# Side-chain replacements in a minibinder against a bacterial ester cyclase

The starting design is a 94-residue minibinder that lays two helices against its target, a bacterial ester cyclase, with a loop and a strand adding contacts. All structures and binding outcomes here are computer predictions, not measurements.

Target sequence: MNTQLDEHAARRIITPFYDLFSAKRRDFDKGLAVLADDWRSYYNNDDYLGKEHTATFLRRLFNLIPDIDVEIRQLFVNGEFVTVRSALTGTPSDTFMGVPYGGRSFNIMTIDIHQIRDGKIVALYHAENWATAIEQLSATSGDDPIRV

Starting binder: SIGDMIADRMRIFLKGAPVRGEVRISVEVDIEPSPDDPGRLDFTFRGEIRFRGRTHRYETRASAPKASAYARRAVLVNAFFEFMLRLQVVIQDN

In silico complex, binder last:
């Protein structure tokens, strides 16, 4: 039996998850249904959040960025893994990451690797250019609140 | 301080939804030249979250080239995001 996921099937499985990141398309029931019960979202080498913690975190994030939106730019399949490069945009409605509200928007790249088994996403490994988002949201380089 | 800035950003993130109880957050950041490579800085981030009578402590470490402002900033942003996610677990599980 061929265990390699085809691109069309991979896109169908992951799309409801990405729709969470679009104010226009968001449906939490559908977006969470594509995630396995023991799904793990890895935000660094060894640490992860489960489905329930991630859902609550996302609700907080979306309240702060009500116009958040995602556009899938590329999708690659290798076996049970799906790599997705996306553009993530948003205009925070209040102070975000220490940057005061200024009506500015960010547009950053994200890279996600999904592991799919039995028609569900079982793991996500993700990275986002949040340092770049902070630069884009700042008024000028002199006003950036993140300094070393 | 840098730690105070991180803690303030974590508190602002909590505005996204109600929290059932007072959350106290402190972050300490130690930045020192790497003993084995003077062109690098070593960061130690120590976070403490007190919520509903319990204290939760976390430590993470990172390194960046001293000469790269972007790398130094990215280390701070990554630490902030890690602590934000840990904060979410603390307030949700307690």
């Amino acid at each position: 039996m061929n265990t390699q996921l085809d691109e069309h099937a991979a896109r169908r499985i992951i799309t409801p998850f990405y729709d969470l990141f679009s104010a226009k398309r968001r449906d939490f029931d559908k977006g969470l249904a594509v995630l396995a019960d023991d799904w793990r979202s890895y935000y660094n080498n060894d640490d992860y959040l489960g489905k329930e913690h991630t859902a609550t975190f996302l609700r907080r994030l979306f309240n702060l960025i009500p116009d958040i939106d995602v556009e899938i730019r590329q999708l690659f399949v290798n076996g049970e893994f799906v790599t997705v490069r996306s553009a993530l945009t948003g205009t925070p409605s209040d102070t975000f990451m220490g940057v005061p509200y200024g009506g500015r928007s960010f547009n950053i790249m994200t890279i996600d690797i999904h592991q799919i088994r039995d028609g569900k996403i079982v793991a996500l490994y993700h990275a986002e250019n949040w340092a770049t988002a902070i630069e884009q949201l700042s008024a000028t380089s002199g006003d950036d609140p993140i300094r070393v | 301080s840098i730690g105070d800035m991180i803690a303030d950003r974590m508190r602002i993130f909590l505005k996204g939804a109600p929290v059932r109880g007072e959350v106290r957050i402190s972050v300490e950041v130690d930045i020192e030249p790497s003993p084995d490579d003077p062109g690098r800085l070593d960061f130690t981030f120590r976070g403490e979250i007190r919520f509903r009578g319990r204290t939760h402590r976390y430590e993470t470490r990172a390194s960046a080239p001293k000469a790269s402002a972007y790398a130094r900033r990215a280390v701070l942003v990554n630490a902030f995001f890690e602590f934000m996610l840990r904060l979410q677990v603390v307030i949700q599980d307690n």

The binder's first helix sets F13 against target F57, R60 and L64, and R9 against the target loop around M97. Its second helix runs from target A131 and W130 past F57 to H53. Each mutant is made from, and compared with, the best design so far, called the baseline.

## 1. What follows from F43->S in strand 2 and R86->P in helix 2?

The mutant ranks far worse, and its placement on the target is uncertain. In the baseline, F43 touches target V148 and R86 forms a salt bridge with target D47. Serine offers little nonpolar surface, while proline removes the charge and may distort the helix. Either could be responsible.

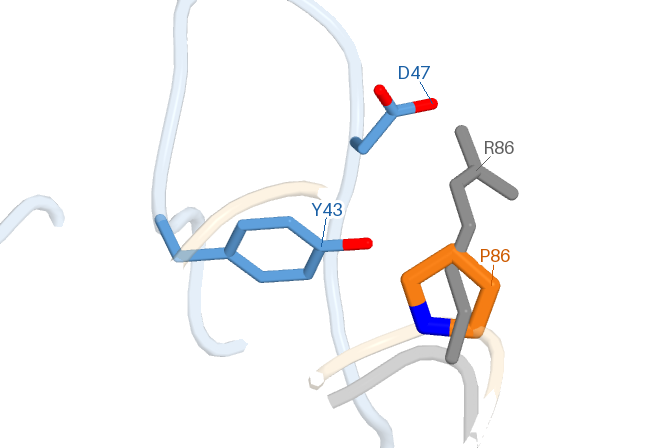
R86->P near target Y43 and D47, overlaid on the baseline pose, with the old side chain gray, the new one orange and target residues blue. The close-ups each come from a single predicted structure, whose polar contacts are dashed; the discussion ignores those that don't recur across predictions.

## 2. How do K15->L in the loop and D93->R in helix 2 fare?

The calculation strongly disfavors them and finds no reliable pose. K15 has no consistent partner in this baseline, but D93 hydrogen-bonds to target H53. A long, positive arginine probably cannot keep that bond, although K15->L may share the blame.

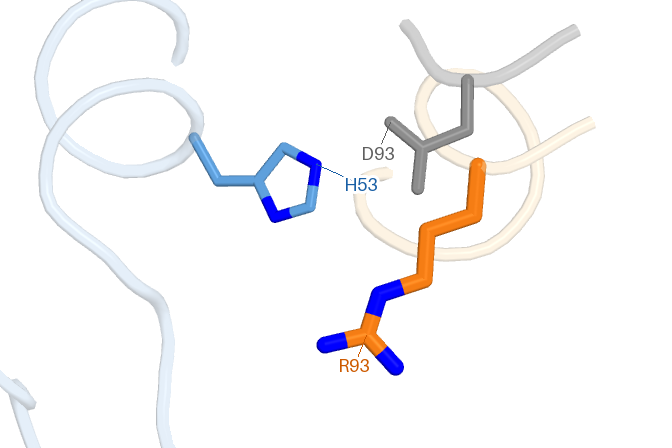
D93->R beside target H53.

## 3. What does F81->S do in helix 2?

The modelled interaction gets much weaker, with no dependable placement. F81 rests against target W130, and a small polar serine is presumably a poor partner for that broad aromatic surface.

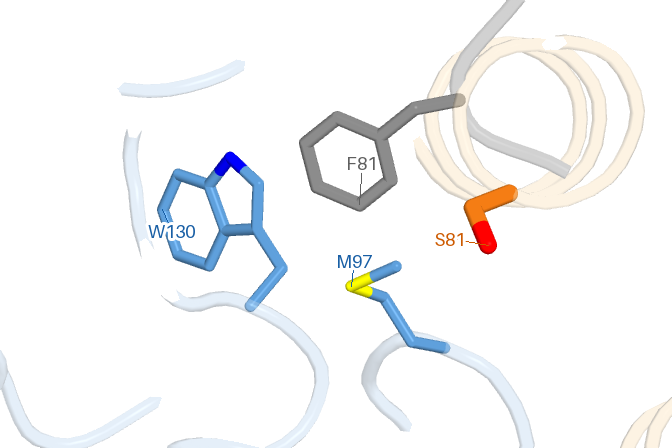
F81->S with target M97 and W130.

## 4. What does R9->Q do in helix 1?

The modelled interaction gets much stronger, and this mutant becomes the baseline. Arginine hydrogen-bonds to the backbone of target M97. Glutamine keeps that bond, adds another to the backbone of target T95, and lies against target F96 and M97. Its shorter, neutral amide appears to fit this loop better. Elsewhere, binder Y70 gains a hydrogen bond to target T132, while binder G16 loses one to target N63.

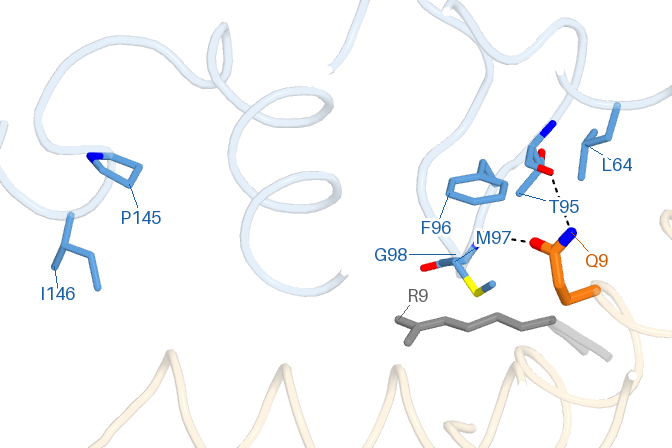
R9->Q beside target T95, F96, M97 and G98.

## 5. How do L85->G and Q88->M affect helix 2?

The pair ranks better and is carried forward. Glycine gives up most of leucine's contact with target Y43, L49 and F57. Methionine stays against target T56 and F57 but loses glutamine's hydrogen bond to target R60. A nonpolar chain may suit the F57 ring, but the two replacements' contributions cannot be separated.

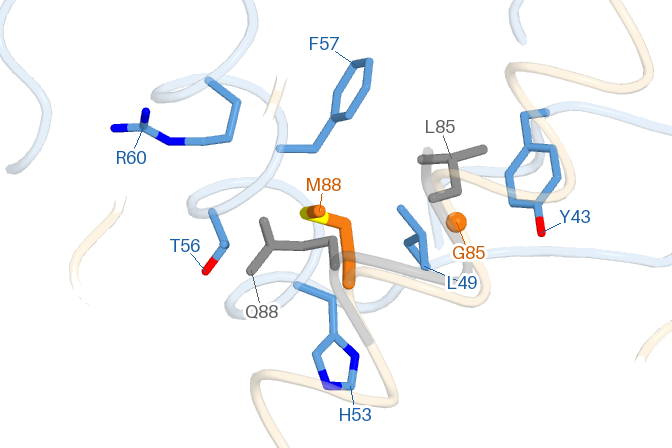
L85->G and Q88->M with target Y43, L49, T56, F57 and R60.

## 6. What happens with F43->Y in strand 2 and F81->M in helix 2?

The ranking hardly moves, so the baseline stays. Position 43 loses its contact with target V148, and M81 keeps target F57 but not W130. Set beside the serine result, this suggests that position 81 needs hydrophobic bulk more than a ring.

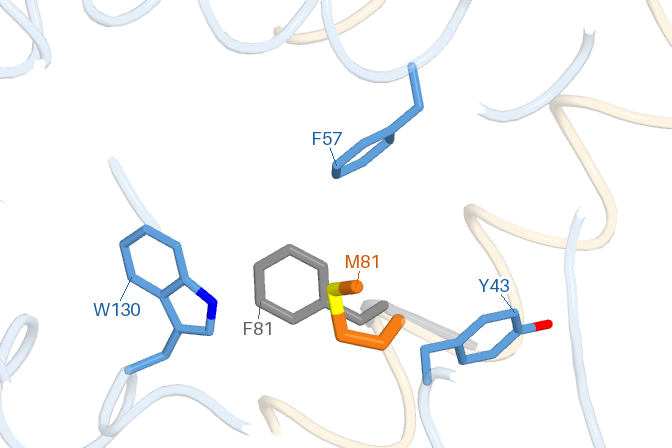
F81->M among target Y43, F57 and W130.

## 7. Where do Q9->S in helix 1 and V89->L in helix 2 rank?

They rank about level with the baseline and are not kept. S9 still touches target M97, but hydrogen-bonds to the target backbone at G98 instead of T95 and M97. L89 reaches target L49 as well as H53. The target loop may accept more than one neutral polar partner.

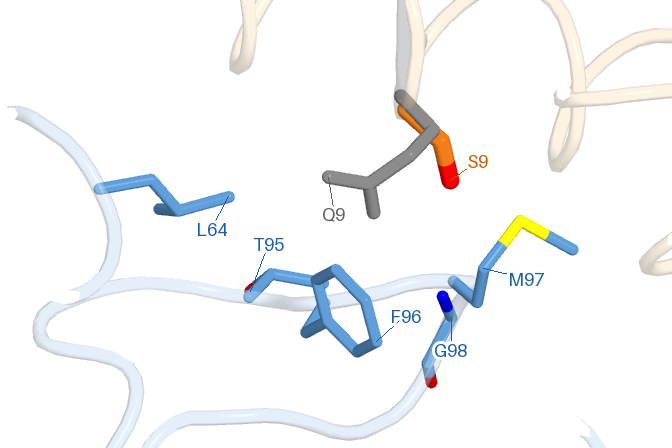
Q9->S near target T95, F96, M97 and G98.

## 8. What comes of L14->A in helix 1 and L76->F in helix 2?

The calculation disfavors this mutant. Position 14 only grazes target R60 with either side chain, while F76 adds target M97 and I134 to the existing I146 contact. More contact does not guarantee a better prediction: the ring may crowd the site, or losing L14 may be costly.

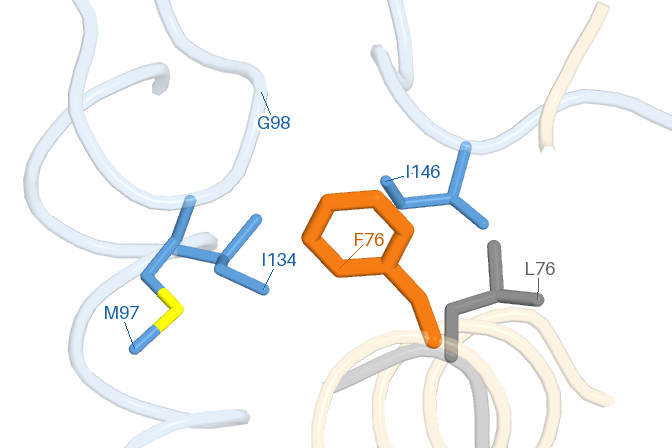
L76->F with target M97, I134 and I146.

## 9. How does L76->V alone compare?

The modelled interaction is essentially unchanged, and L76 stays. Valine meets target I146 just as leucine does, so a smaller aliphatic group seems sufficient.

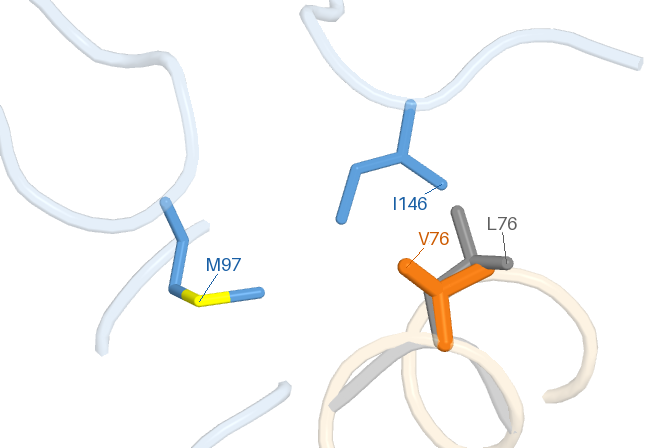
L76->V near target M97 and I146.

## 10. How does L14->V alone compare?

It ranks worse. Both residues merely brush target R60, so direct contacts do not explain the drop. Leucine may support the end of helix 1, which would also fit the result for the mutant containing A14.

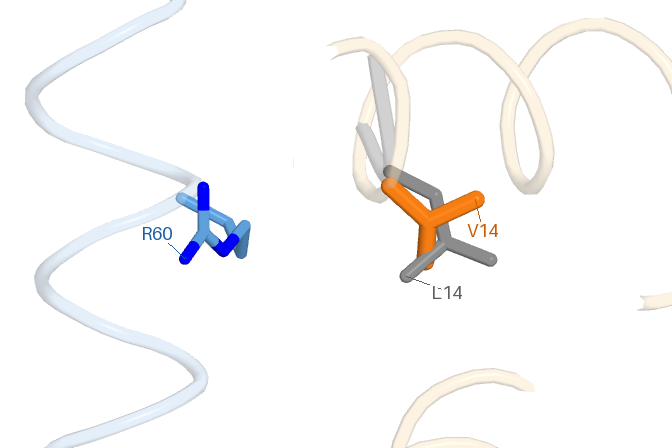
L14->V beside target R60.

## 11. What follows from M5->L in helix 1 and F80->A in helix 2?

The calculation favors the pair, which joins the baseline. Both positions still touch target M97, though L5 drops methionine's contacts with target G98 and I146. Binder F81 gains target F96, and the backbone of binder F13 bonds to target R60, while binder Q9 loses its bond to target T95. Reduced bulk may let the helices settle differently, but neither replacement can be credited alone.

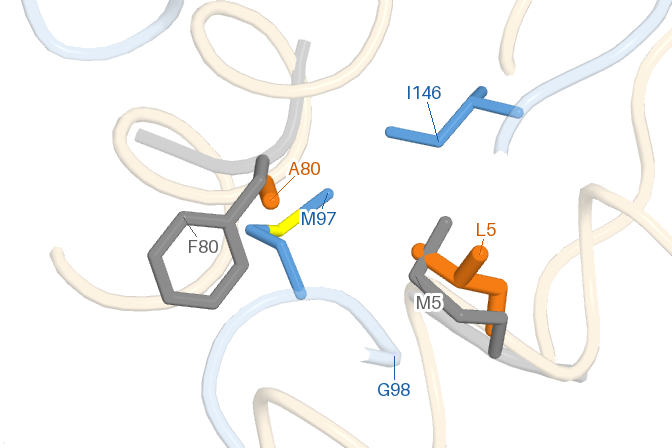
M5->L and F80->A with target M97, G98 and I146.

## 12. How do V77->A and Q92->D affect helix 2?

The result is roughly a tie, and the baseline holds. V77 contacts target M97, W130, A131 and I134, whereas alanine reaches only W130. D92 preserves glutamine's hydrogen bond to target T56. The lost packing is apparently dispensable or offset elsewhere.

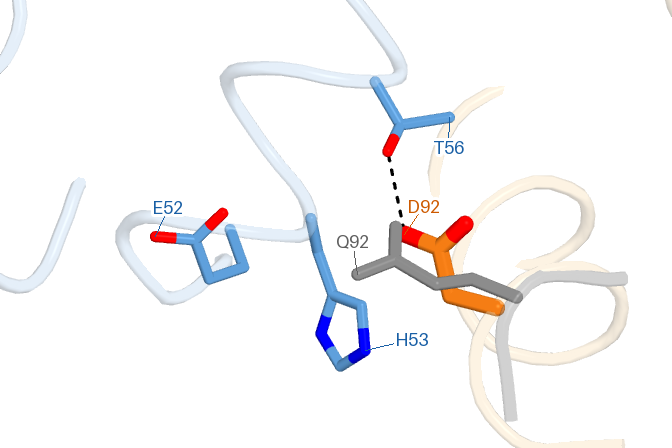
Q92->D with target E52, H53 and T56.

## 13. What happens with F13->I in helix 1 and R73->V in helix 2?

The mutant ranks far worse and cannot be placed with confidence. In the baseline, F13 nestles among target F57, R60 and L61, and R73 lies against target I134. Isoleucine may not fill the ring's space, and both new residues are beta-branched, which tends to destabilize helices.

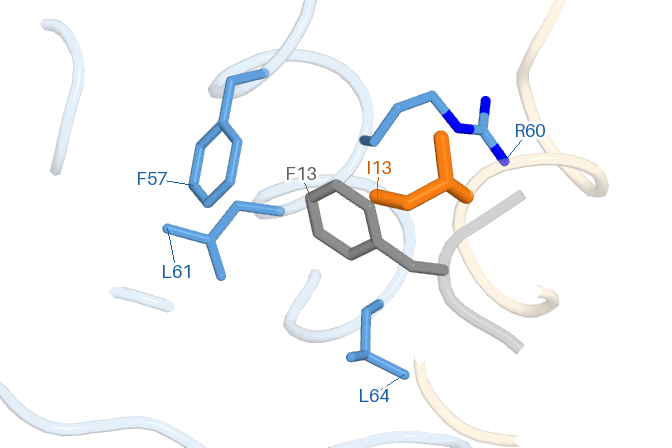
F13->I overlaid on the baseline pose, with target F57, R60, L61 and L64.

## 14. Where do L5->M in helix 1 and R72->K in helix 2 rank?

They come out about even, and neither is adopted. Lysine retains the salt bridge to target D144 and adds a hydrogen bond to the backbone of target I146. M5 touches target G98 as well as M97. Both replacements conserve side-chain character, which plausibly explains the tie.

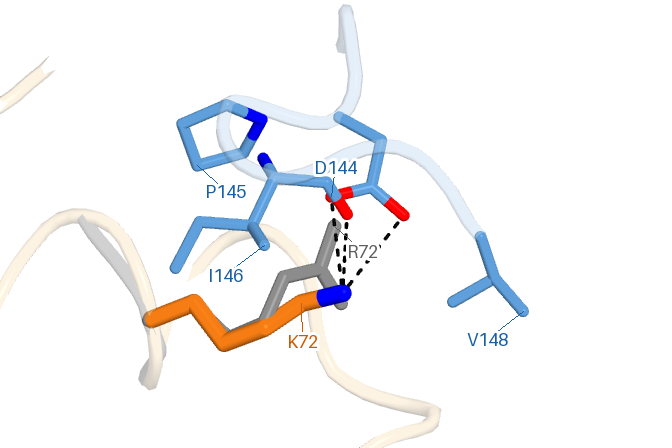
R72->K beside target D144, P145, I146 and V148.

## 15. How do K15->L in the loop and R73->F in helix 2 fare?

The modelled interaction gets weaker. In this baseline, K15 makes a salt bridge with target D94 and a backbone hydrogen bond to target R60, whereas leucine only skims R60. F73 keeps the contact with target I134 and adds A131. The lost charge pair is a plausible cause, though it is not tested separately.

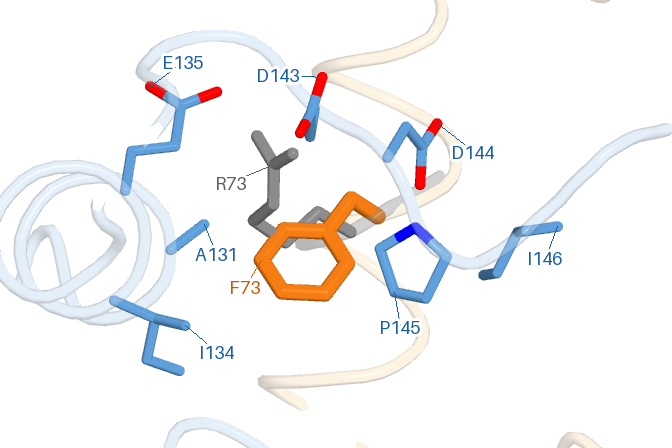
R73->F near target A131, I134 and E135.

## 16. What do R86->K and Q92->D do in helix 2?

They leave the ranking much the same, and the baseline stands. Arginine and lysine at 86 both make only glancing contact near target Y43, so little seems at stake there. D92 again holds the hydrogen bond to target T56.

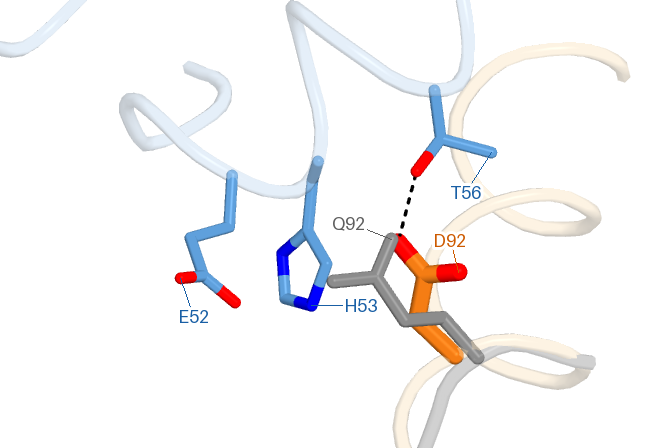
Q92->D beside target E52, H53 and T56.

## 17. What if Q92->D is paired with G85->R in the same helix?

The calculation shows no clear preference, so G85 and Q92 remain. Arginine lies along target Y43, L49 and F57, a surface glycine scarcely reaches, and D92 bonds to target T56. Position 85 evidently has room for a long side chain, but filling it brings no apparent gain here.

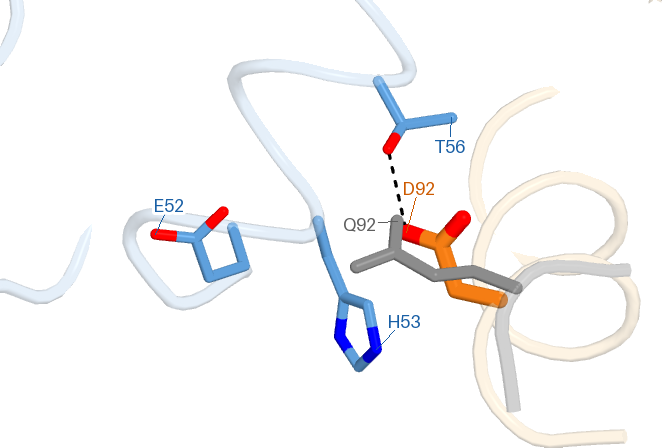
Q92->D facing target E52, H53 and T56.

## 18. What comes of L41->Y in strand 2 and A69->H in helix 2?

The modelled interaction is about as strong as before, and the baseline is retained. L41 touches target V148 and A69 grazes target D144, while neither new residue finds a lasting partner. These contacts appear to contribute little.

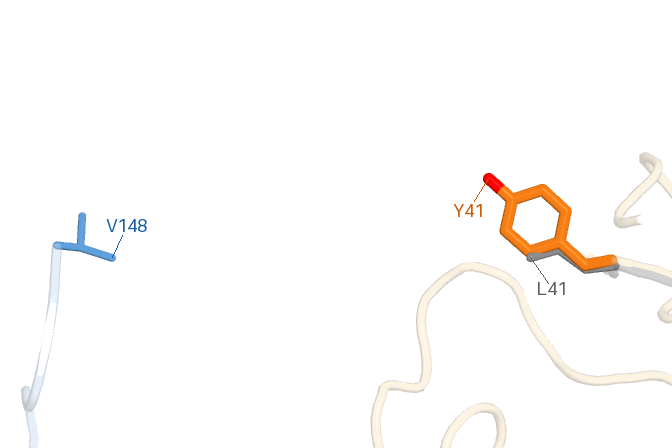
L41->Y near target V148.

## The resulting design and what the target wants

The best design is mutant 11, which ranks far better than the start and carries M5->L, R9->Q, F80->A, L85->G and Q88->M.

Final sequence: SIGDLIADQMRIFLKGAPVRGEVRISVEVDIEPSPDDPGRLDFTFRGEIRFRGRTHRYETRASAPKASAYARRAVLVNAAFEFMGRLMVVIQDN

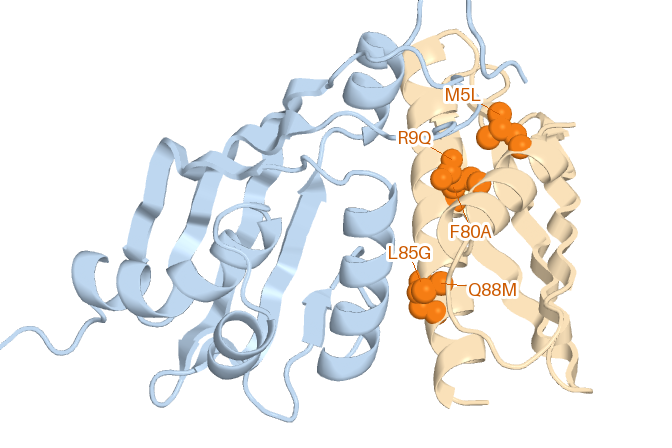
The final complex, with the target pale blue, the binder pale orange and side chains that differ from the start as orange spheres.

The predictions favor a hydrophobic center, with binder F13 against target F57, R60 and L61, and a large nonpolar residue at binder 81 near target F57 and W130. At binder 9 they favor a neutral polar side chain that hydrogen-bonds to the backbone of the target's M97 loop, with glutamine giving the clearest single gain. Binder L5 with A80, and G85 with M88, are favored as pairs.

Around this center, the best-ranked binder pairs K15 with target D94, a positive residue at 72 with target D144, Q92 with target T56, and D93 with target H53. Binder positions 41, 69, 77, 85 and 89 appear more forgiving, as does a change to valine at 76 or aspartate at 92.

The predictions disfavor serine at binder 81 and valine at 14. On the less direct evidence of paired replacements, they also argue against proline within helix 2, removing the F13 ring or the K15 charge, and reversing the charge at 93.